Student: Which surface of the target does this antibody Fv cover?

Tutor: It covers a patch of L antigen family member 3, from Pleuronectoidei, where helices lie beside strands and loops, mixing hydrophobic side chains with charged ones.

Student: Here is the target sequence: MAASGAESRPVRGKTNPETGKLEFFLDVPFPTPQEAEVALRSLSPDREPRKGGISKQLTMSGSTLSVRWIADEARILRVSVNSFLDHLSLVVETMETFGPPVPQ

And here is the starting design: VH: EVQLVQSGAEVKKPGSSVKVSCKASGGAFSSGGFSWVRQAPGQGLEWMGVIWPLIGLPNYAQKFQGRVTITADESTSTAYMELSSLRSEDTAVYYCARRSSDSSFFWTLDYWGQGTLVTVSS VL: NFMLTQPHSVSESPGKTVTISCTRSSGSIGSFLAQWYQQRPGSAPTTVIYDNSKRPSGVPDRFSGSIDSSSNSASLTISGLKTEDEADYYCQSADFSTRGSVFGGGTKLTVL

A model of the two together, with the target as the first chain:
């Protein structure tokens, strides 16, 4: 018998009914906490290309980098998510080529 | 708990288009991405693309860029994949799949639809 | 671009242990995390391993996954092999440069 073992979890990508703002979450696991920390430092807040209407918060738990966006509209959110994924791709490729950077 | 139910099999002529639907139930529709994966007869799995329903952010495999359109309708909890300019090599079973909210990596495909056979023949 | 290479087929007797390899052609397999899917004939795939070594609820602990950095490969190991394990097995990893997924070519497991 295939048991339904998955538990229902809070929706992580939705409009917040209290504020009307969009919230979006992305969890990026790494093989080790050291790699997650390097990624966190490398991806930690740049100045957002667009001020107002968007915020992005990066946190780390164990070997997982968690990213939370809050945005006024989907277009702004999409731009920020795309930019993050481009930068994440570069960070991952750099760590693969040269090893994790020395922590600053 | 999450179930993905796809539209029925289709027979198409070369040069036409097909639009396959994938209705989700038993979970939050907008919480993660929906991926589309196909499998030609006797062949392996081939990733086609993904959409994030909340923000309408699709991304497509390079091979299908220009021919595939992936969309989502939150009001009906349904994702769609449309493939145009069909050729005989597009004959395949088309699956929708999504990651579990318990997955720590957003590309993991934990729930799969039953598959939709699309046959392209002259 | 990278490829994930799997043996075309493997076979082993009930009760024994089999290991299916998945070798990544460029970039590190470990840093991109590997998933494994089981597909029985006529059925959709199901996940048996995600994030290199984790099992979804309901997958028996005789399924295990591992990474070998020296050979740049992931492995799916099935111990205590049962006839119901006869299926096709696919590895998969993310391709961050294209924001997509890459599947291995698949391995047919025969239980004799």

How do they meet?

Tutor: The complexes are computed models, and every binding outcome is a prediction drawn from them rather than a measurement. Numbering is sequential along each chain; binder residues are marked VH or VL.

VH Trp52, Leu54, Ile55 and Leu57 cover a region including target Gly13, Phe24, Arg78 and Val81. VH Phe105 and Phe106 touch target Pro29 and Leu26, respectively. The VL loops follow the target helix from Asn82 to Glu96.

Student: What happens with VH Phe106 to Leu and VL Arg99 to Lys?

Tutor: Predicted binding is far weaker. VH Phe106 rested against target Leu26, while VL Arg99 hydrogen-bonded to target Asn82, touched Leu85 and formed a salt bridge with Asp86. Lysine keeps the charge but lacks arginine's broad hydrogen-bonding group. That may matter, but no reliable pose emerges to show it.

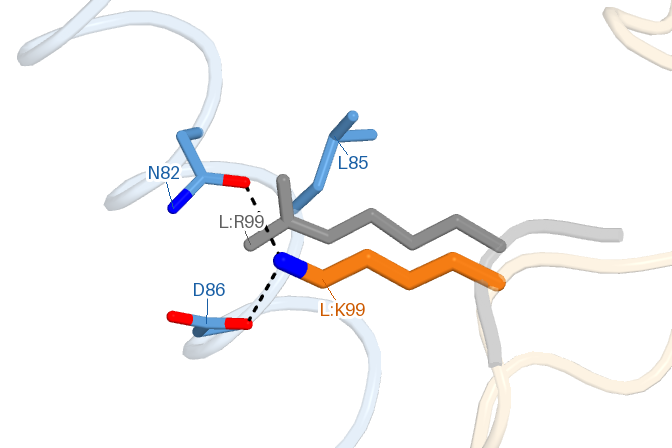
VL Arg99 to Lys, with the old side chain gray, the new one orange, and target Asn82, Leu85 and Asp86 blue. In every panel, a dashed line is a polar contact in that particular model; only those that persist from model to model count as bonds in the text.

Student: And VH Phe106 to Leu with VL Ser31 to Ile?

Tutor: It ranks far lower than the start. VL Ser31 hydrogen-bonded to target Glu35, which an isoleucine side chain cannot do. The new contacts are uncertain, though, and neither mutation can take the blame alone.

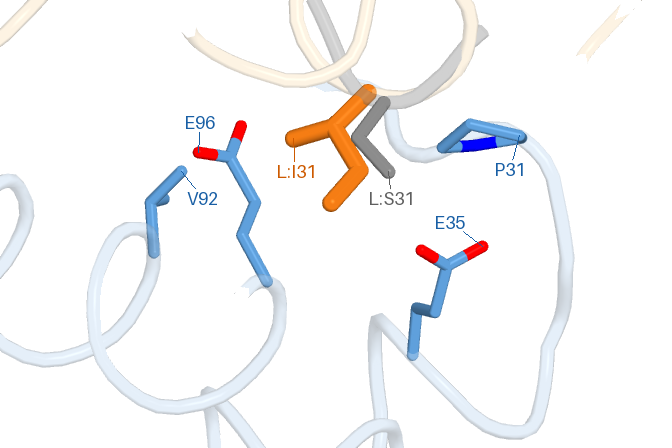
VL Ser31 to Ile beside target Pro31, Glu35, Val92 and Glu96.

Student: What about VH Ser31 to Val and VL Asp51 to Val?

Tutor: Computed binding goes down sharply. VH Ser31 only brushed target Arg12 and Gly13, and VL Asp51 grazed target Pro29. Such faint contacts do not explain the loss.

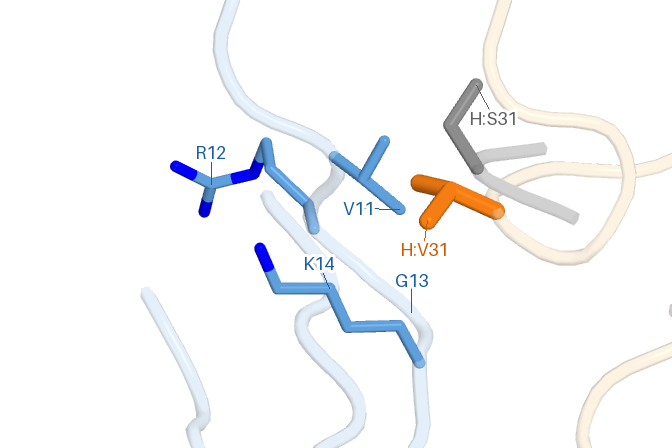
VH Ser31 to Val, overlaid on the earlier pose near target Arg12 and Gly13.

Student: Suppose we take VH Ser31 to Arg, VH Gly56 to Ala, VL Ser31 to Asp and VL Ser57 to Gly?

Tutor: That design comes out far behind in the prediction, with no dependable placement. VL Ser31 lay against target Glu35 and Glu96, so an aspartate there could be repelled, although the other mutations may contribute.

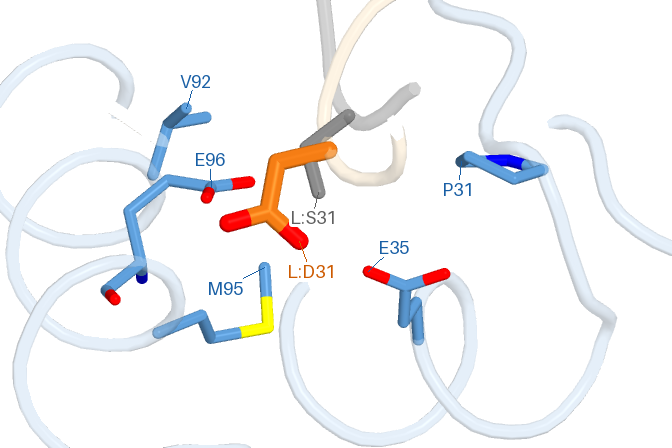
VL Ser31 to Asp, overlaid on the earlier pose near target Glu35 and Glu96.

Student: How does VH Ser101 to Pro with VL Arg99 to Lys fare?

Tutor: It ranks much lower, and its pose is unresolved. VH Ser101 had no consistent target contact, but proline could restrict its loop. Lysine again may disturb the bonds to target Asn82 and Asp86.

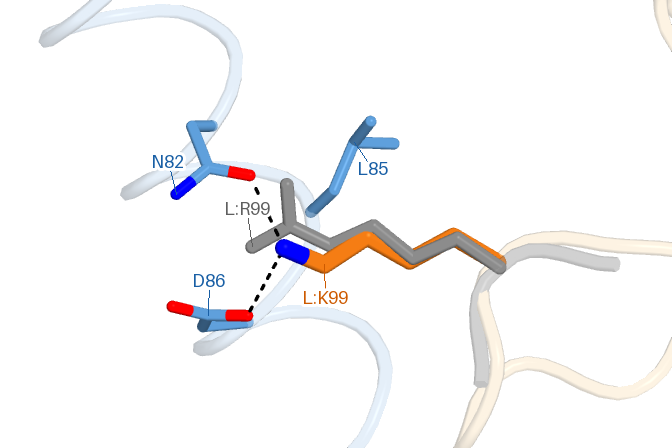
VL Arg99 to Lys beside target Asn82, Leu85 and Asp86.

Student: What of VH Trp52 to Leu, VH Leu57 to Ile, VH Ser101 to Leu and VL Arg99 to Asn?

Tutor: The modelled interface deteriorates badly, leaving no trustworthy pose. VH Trp52 offered target Phe24 a broad ring that leucine lacks, and asparagine at VL 99 cannot form a salt bridge with target Asp86. Either loss could matter.

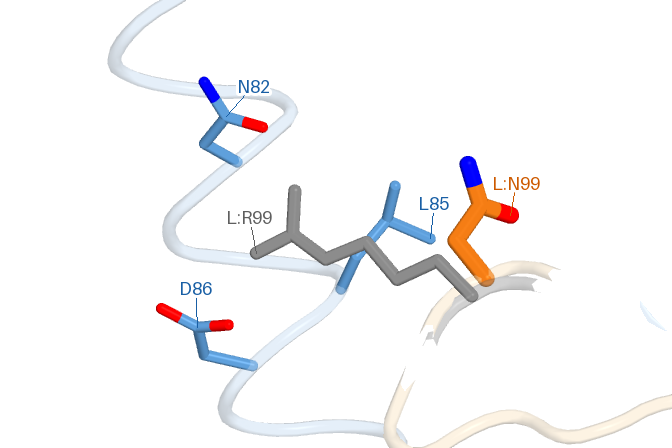
VL Arg99 to Asn, overlaid on the earlier pose near target Asn82, Leu85 and Asp86.

Student: And VH Trp52 to Tyr, VH Leu54 to Gln, VH Asp102 to Glu and VL Asp51 to Met?

Tutor: Predicted binding is about the same, so the start remains the running best. VH Tyr52 still meets target Phe24, suggesting that another aromatic ring can serve. VH Gln54 keeps target Gly13 but loses Lys14, while VL Met51 settles against target Pro29. The backbone hydrogen bond between VH Ile55 and target Arg78 disappears. Gains and losses may cancel.

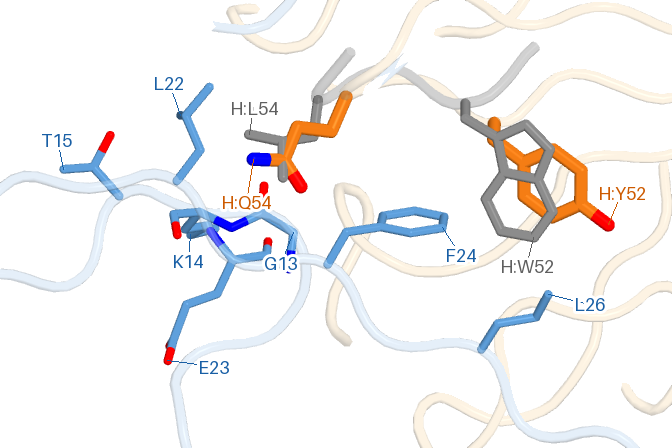
VH Leu54 to Gln and VH Trp52 to Tyr near target Gly13, Lys14 and Phe24.

Student: What follows from VH Ser31 to Thr, VH Asp102 to Gly, VH Phe106 to Leu and VL Ser97 to Gly?

Tutor: Computed binding goes down. The binder shifts, and VH Leu106 meets target Pro29 instead of Leu26, while VH Phe105 trades target Pro29 for Leu85. VH Thr31 gains target Val11. The new glycines might loosen their loops, but the contacts give no clear cause.

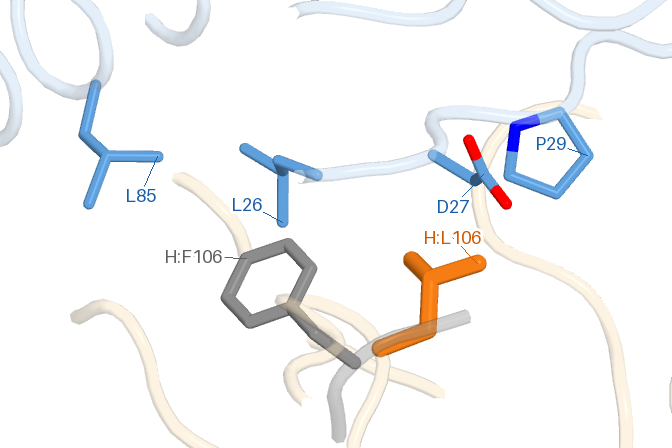
VH Phe106 to Leu among target Leu26, Asp27, Pro29 and Leu85.

Student: How about VH Ser101 to Pro, VH Asp102 to Tyr, VH Phe106 to Met and VL Ser31 to Leu?

Tutor: Predicted binding is much weaker, and the binder's position is unclear. The design gives up the ring against target Leu26 and the hydroxyl near target Glu35, and proline may again distort the VH loop.

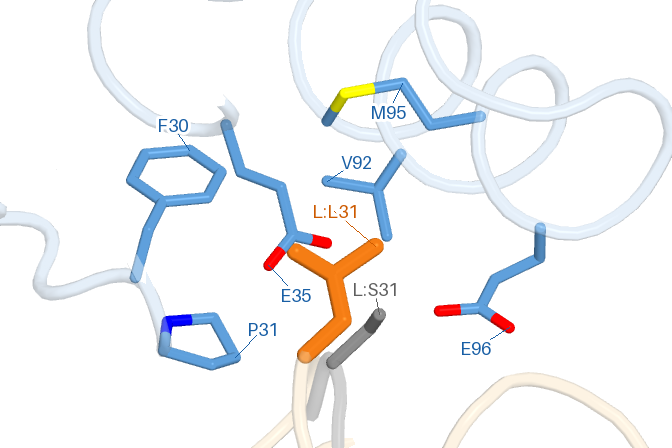
VL Ser31 to Leu, overlaid on the earlier pose near target Pro31, Glu35 and Met95.

Student: What do VH Asp102 to Arg and VH Ser104 to Thr do?

Tutor: The design ranks about level with the start and is not kept. VH Asp102 had no lasting contact, whereas arginine reaches target Phe25 and forms a salt bridge with Asp27. VH Thr104 stays peripheral. The binder also moves, losing the backbone hydrogen bond to target Arg78, which may offset the gain.

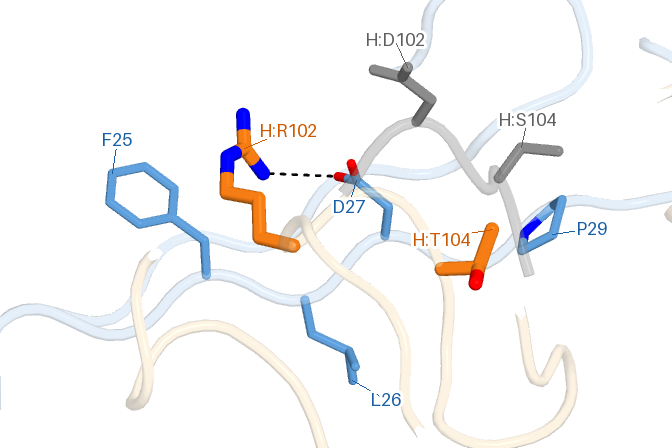
VH Asp102 to Arg and VH Ser104 to Thr near target Phe25, Asp27 and Pro29, with the old binder overlaid on the new pose.

Student: And VH Ser31 to Asp, VH Phe105 to Leu, VL Ser57 to Arg and VL Arg99 to Tyr?

Tutor: This falls far behind in the prediction, without a settled pose. Leucine removes the ring that lay on target Pro29, and tyrosine offers target Asp86 no positive charge. Their effects cannot be separated.

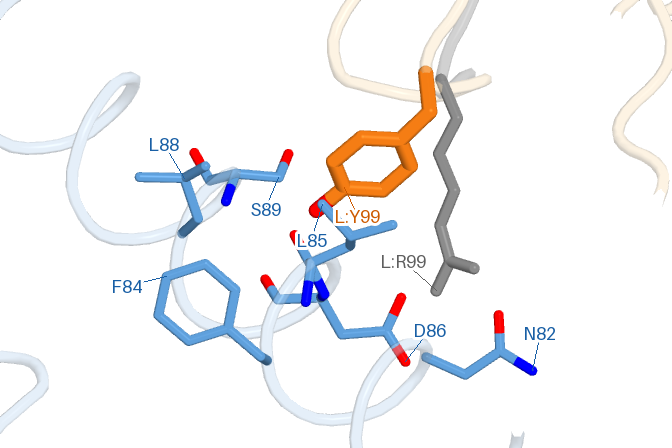
VL Arg99 to Tyr, overlaid on the earlier pose near target Asn82, Leu85 and Asp86.

Student: What about VH Ser101 to Pro with VH Asp102 to Glu?

Tutor: Computed binding drops steeply. Neither original residue held a steady contact, and the new complex is uncertain. Glutamate appeared earlier in a design that held level, so suspicion falls on proline, perhaps through the loop's shape.

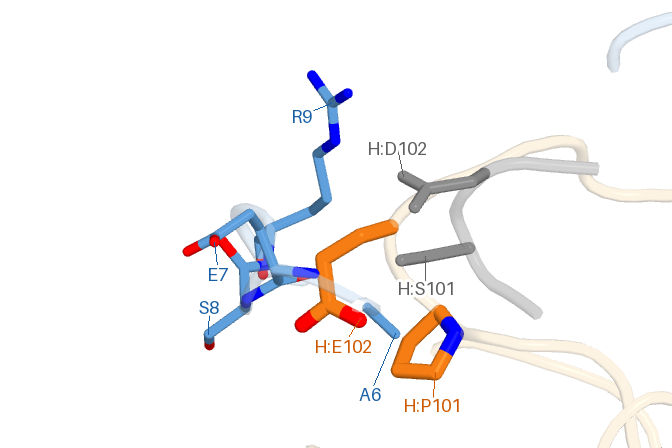
VH Ser101 to Pro and VH Asp102 to Glu, overlaid on the earlier pose near target Ala6, Glu7, Ser8 and Arg9.

Student: What comes of VH Gly56 to Asp, VH Phe105 to Tyr, VL Ser31 to Ile and VL Phe32 to Tyr?

Tutor: Predicted binding is stronger, and all four mutations enter the new running best. VL Ile31 gives up the hydrogen bond to target Glu35 but lies against Met95, a suitable hydrophobic partner. VH Tyr105 moves from target Pro29 to Leu26 and Leu85, while VH Trp107 takes up that proline and VH Phe106 loses target Leu26.

VL Tyr32 keeps target Val92 and Glu96, and VH Asp56 only grazes target Arg78. Better hydrophobic packing is plausible, but no single mutation earns the credit.

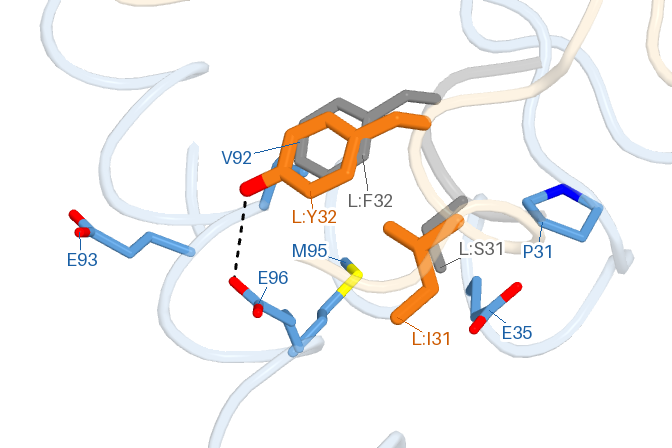
VL Ser31 to Ile and VL Phe32 to Tyr near target Glu35, Val92, Met95 and Glu96.

Student: From there, what about VL Phe96 to Trp and VL Arg99 to Phe?

Tutor: The modelled interface deteriorates greatly. In a shifted pose, VL Trp96 keeps target Leu88 and Val92 and exchanges Ser89 for Val28. VL Phe99 still touches target Leu85, but the bonds to Asn82 and Asp86 are gone. Packing alone seems a poor substitute for that polar network.

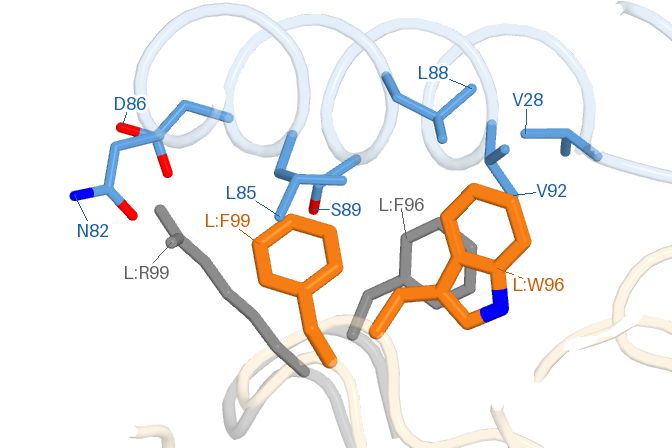
VL Phe96 to Trp and VL Arg99 to Phe near target Val28, Asn82, Asp86 and Leu88.

Student: And VH Ile55 to Phe with VH Ser104 to Phe?

Tutor: It ranks far below the running best. VH Ile55 fitted against target Leu77, Arg78 and Val81, while VH Ser104 skimmed target Leu26 and Asp27. Bulky rings may crowd either site, though there is no credible pose to check.

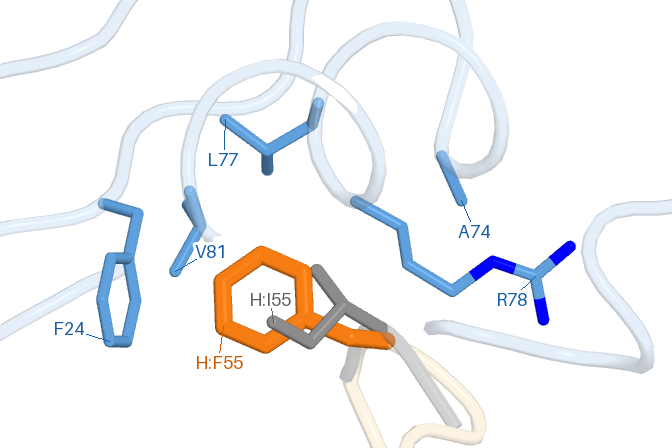
VH Ile55 to Phe beside target Phe24, Leu77, Arg78 and Val81.

Student: How do VH Ser103 to Asp and VL Arg99 to Ser fare?

Tutor: Predicted binding is far weaker, with the new contacts undetermined. VH Ser103 touched target Asp27, so aspartate could bring like charges together. Serine at VL 99 is uncharged and probably too short to span target Asn82 and Asp86.

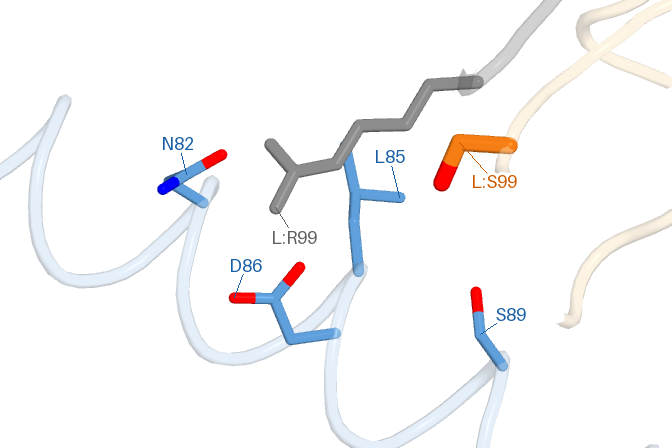
VL Arg99 to Ser beside target Asn82, Leu85, Asp86 and Ser89.

Student: What happens with VH Phe106 to Leu and VL Tyr32 to Arg?

Tutor: The design comes out ahead in the prediction, and both mutations are carried forward. VL Arg32 keeps the contact with target Val92 and turns packing against Glu96 into a salt bridge. VH Leu106 reaches target Leu26, which the phenylalanine had lost. Elsewhere, VL Ser28 gains a backbone hydrogen bond to target Glu96, and VL Ile31 meets target Pro31.

Earlier designs with VH Leu106 ranked lower, so its value may depend on its neighbours, or the arginine may supply the gain.

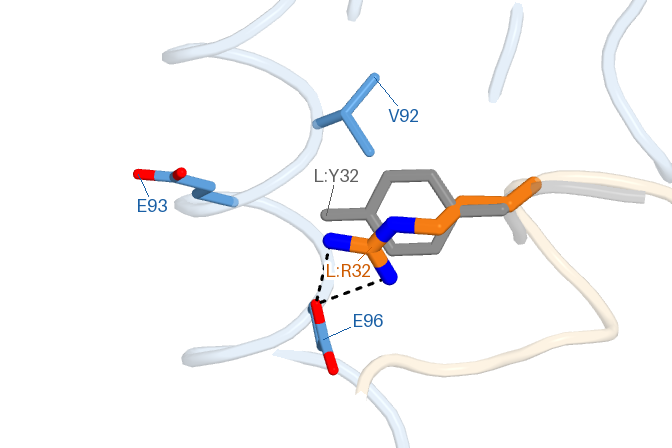
VL Tyr32 to Arg beside target Val92, Glu93 and Glu96.

Student: And VH Ser30 to Pro, VH Asp56 to Tyr, VL Ile31 to Leu and VL Phe96 to Trp?

Tutor: Computed binding goes down, so the running best stands. VL Leu31 loses target Glu35 but adds Val92 and Glu96, and VL Trp96 again trades target Ser89 for Val28. VH Tyr56 reaches target Arg12, while VH Pro30 makes no regular contact. These changes do not readily explain the decline.

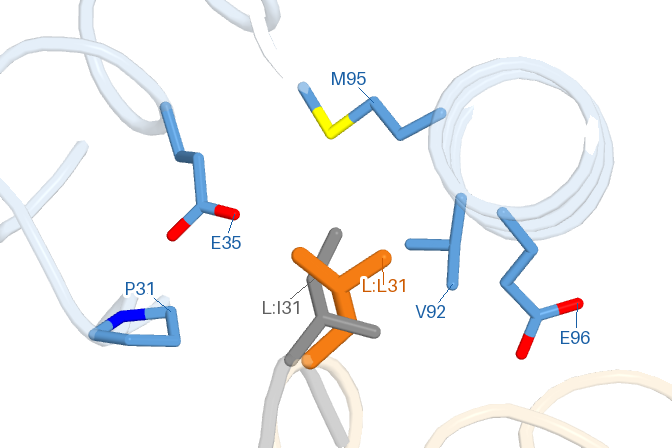
VL Ile31 to Leu among target Pro31, Glu35, Val92, Met95 and Glu96.

Student: Which design is best overall?

Tutor: It carries VH Gly56 to Asp, Phe105 to Tyr and Phe106 to Leu, with VL Ser31 to Ile and Phe32 to Arg. It ranks far higher than the start, with moderate confidence in its predicted interface.

Its sequence is: VH: EVQLVQSGAEVKKPGSSVKVSCKASGGAFSSGGFSWVRQAPGQGLEWMGVIWPLIDLPNYAQKFQGRVTITADESTSTAYMELSSLRSEDTAVYYCARRSSDSSYLWTLDYWGQGTLVTVSS VL: NFMLTQPHSVSESPGKTVTISCTRSSGSIGIRLAQWYQQRPGSAPTTVIYDNSKRPSGVPDRFSGSIDSSSNSASLTISGLKTEDEADYYCQSADFSTRGSVFGGGTKLTVL

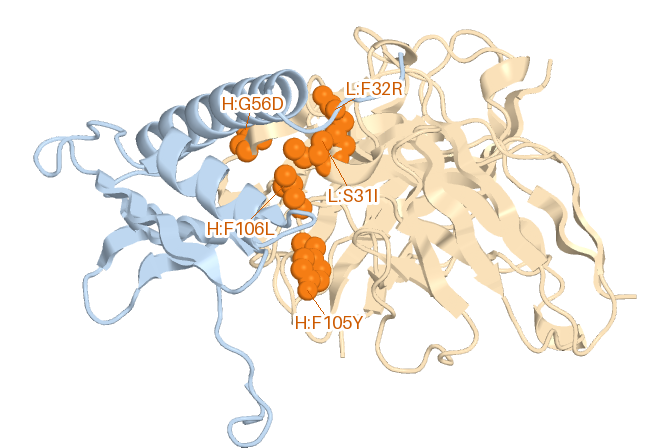
The whole final complex, with the target pale blue, the binder pale orange and side chains that differ from the start as orange spheres.

Student: So what does this target want from a binder?

Tutor: The predictions favor hydrophobic packing flanked by arginines that meet the target's acidic helix residues. VL Arg99 engages target Asn82 and Asp86, and VL Arg32 pairs with target Glu96. Every design replacing VL Arg99 ranks far lower, even with lysine, though each also carries other mutations.

For packing, they favor an aromatic ring at VH 52 against target Phe24, isoleucine at VH 55 against target Leu77 and Val81, and phenylalanine at VL 96 against target Leu88 and Val92. In the best combination, VH Tyr105 covers target Pro29, VH Leu106 meets target Leu26, and VL Ile31 meets target Pro31 and Met95. Context matters, since those last two mutations together fare very poorly in the starting design.

With less certainty about individual causes, the predictions favor avoiding proline at VH 101, larger rings at VH 55 or VL 96, and acidic side chains at VL 31 or VH 103, where the target is already negatively charged.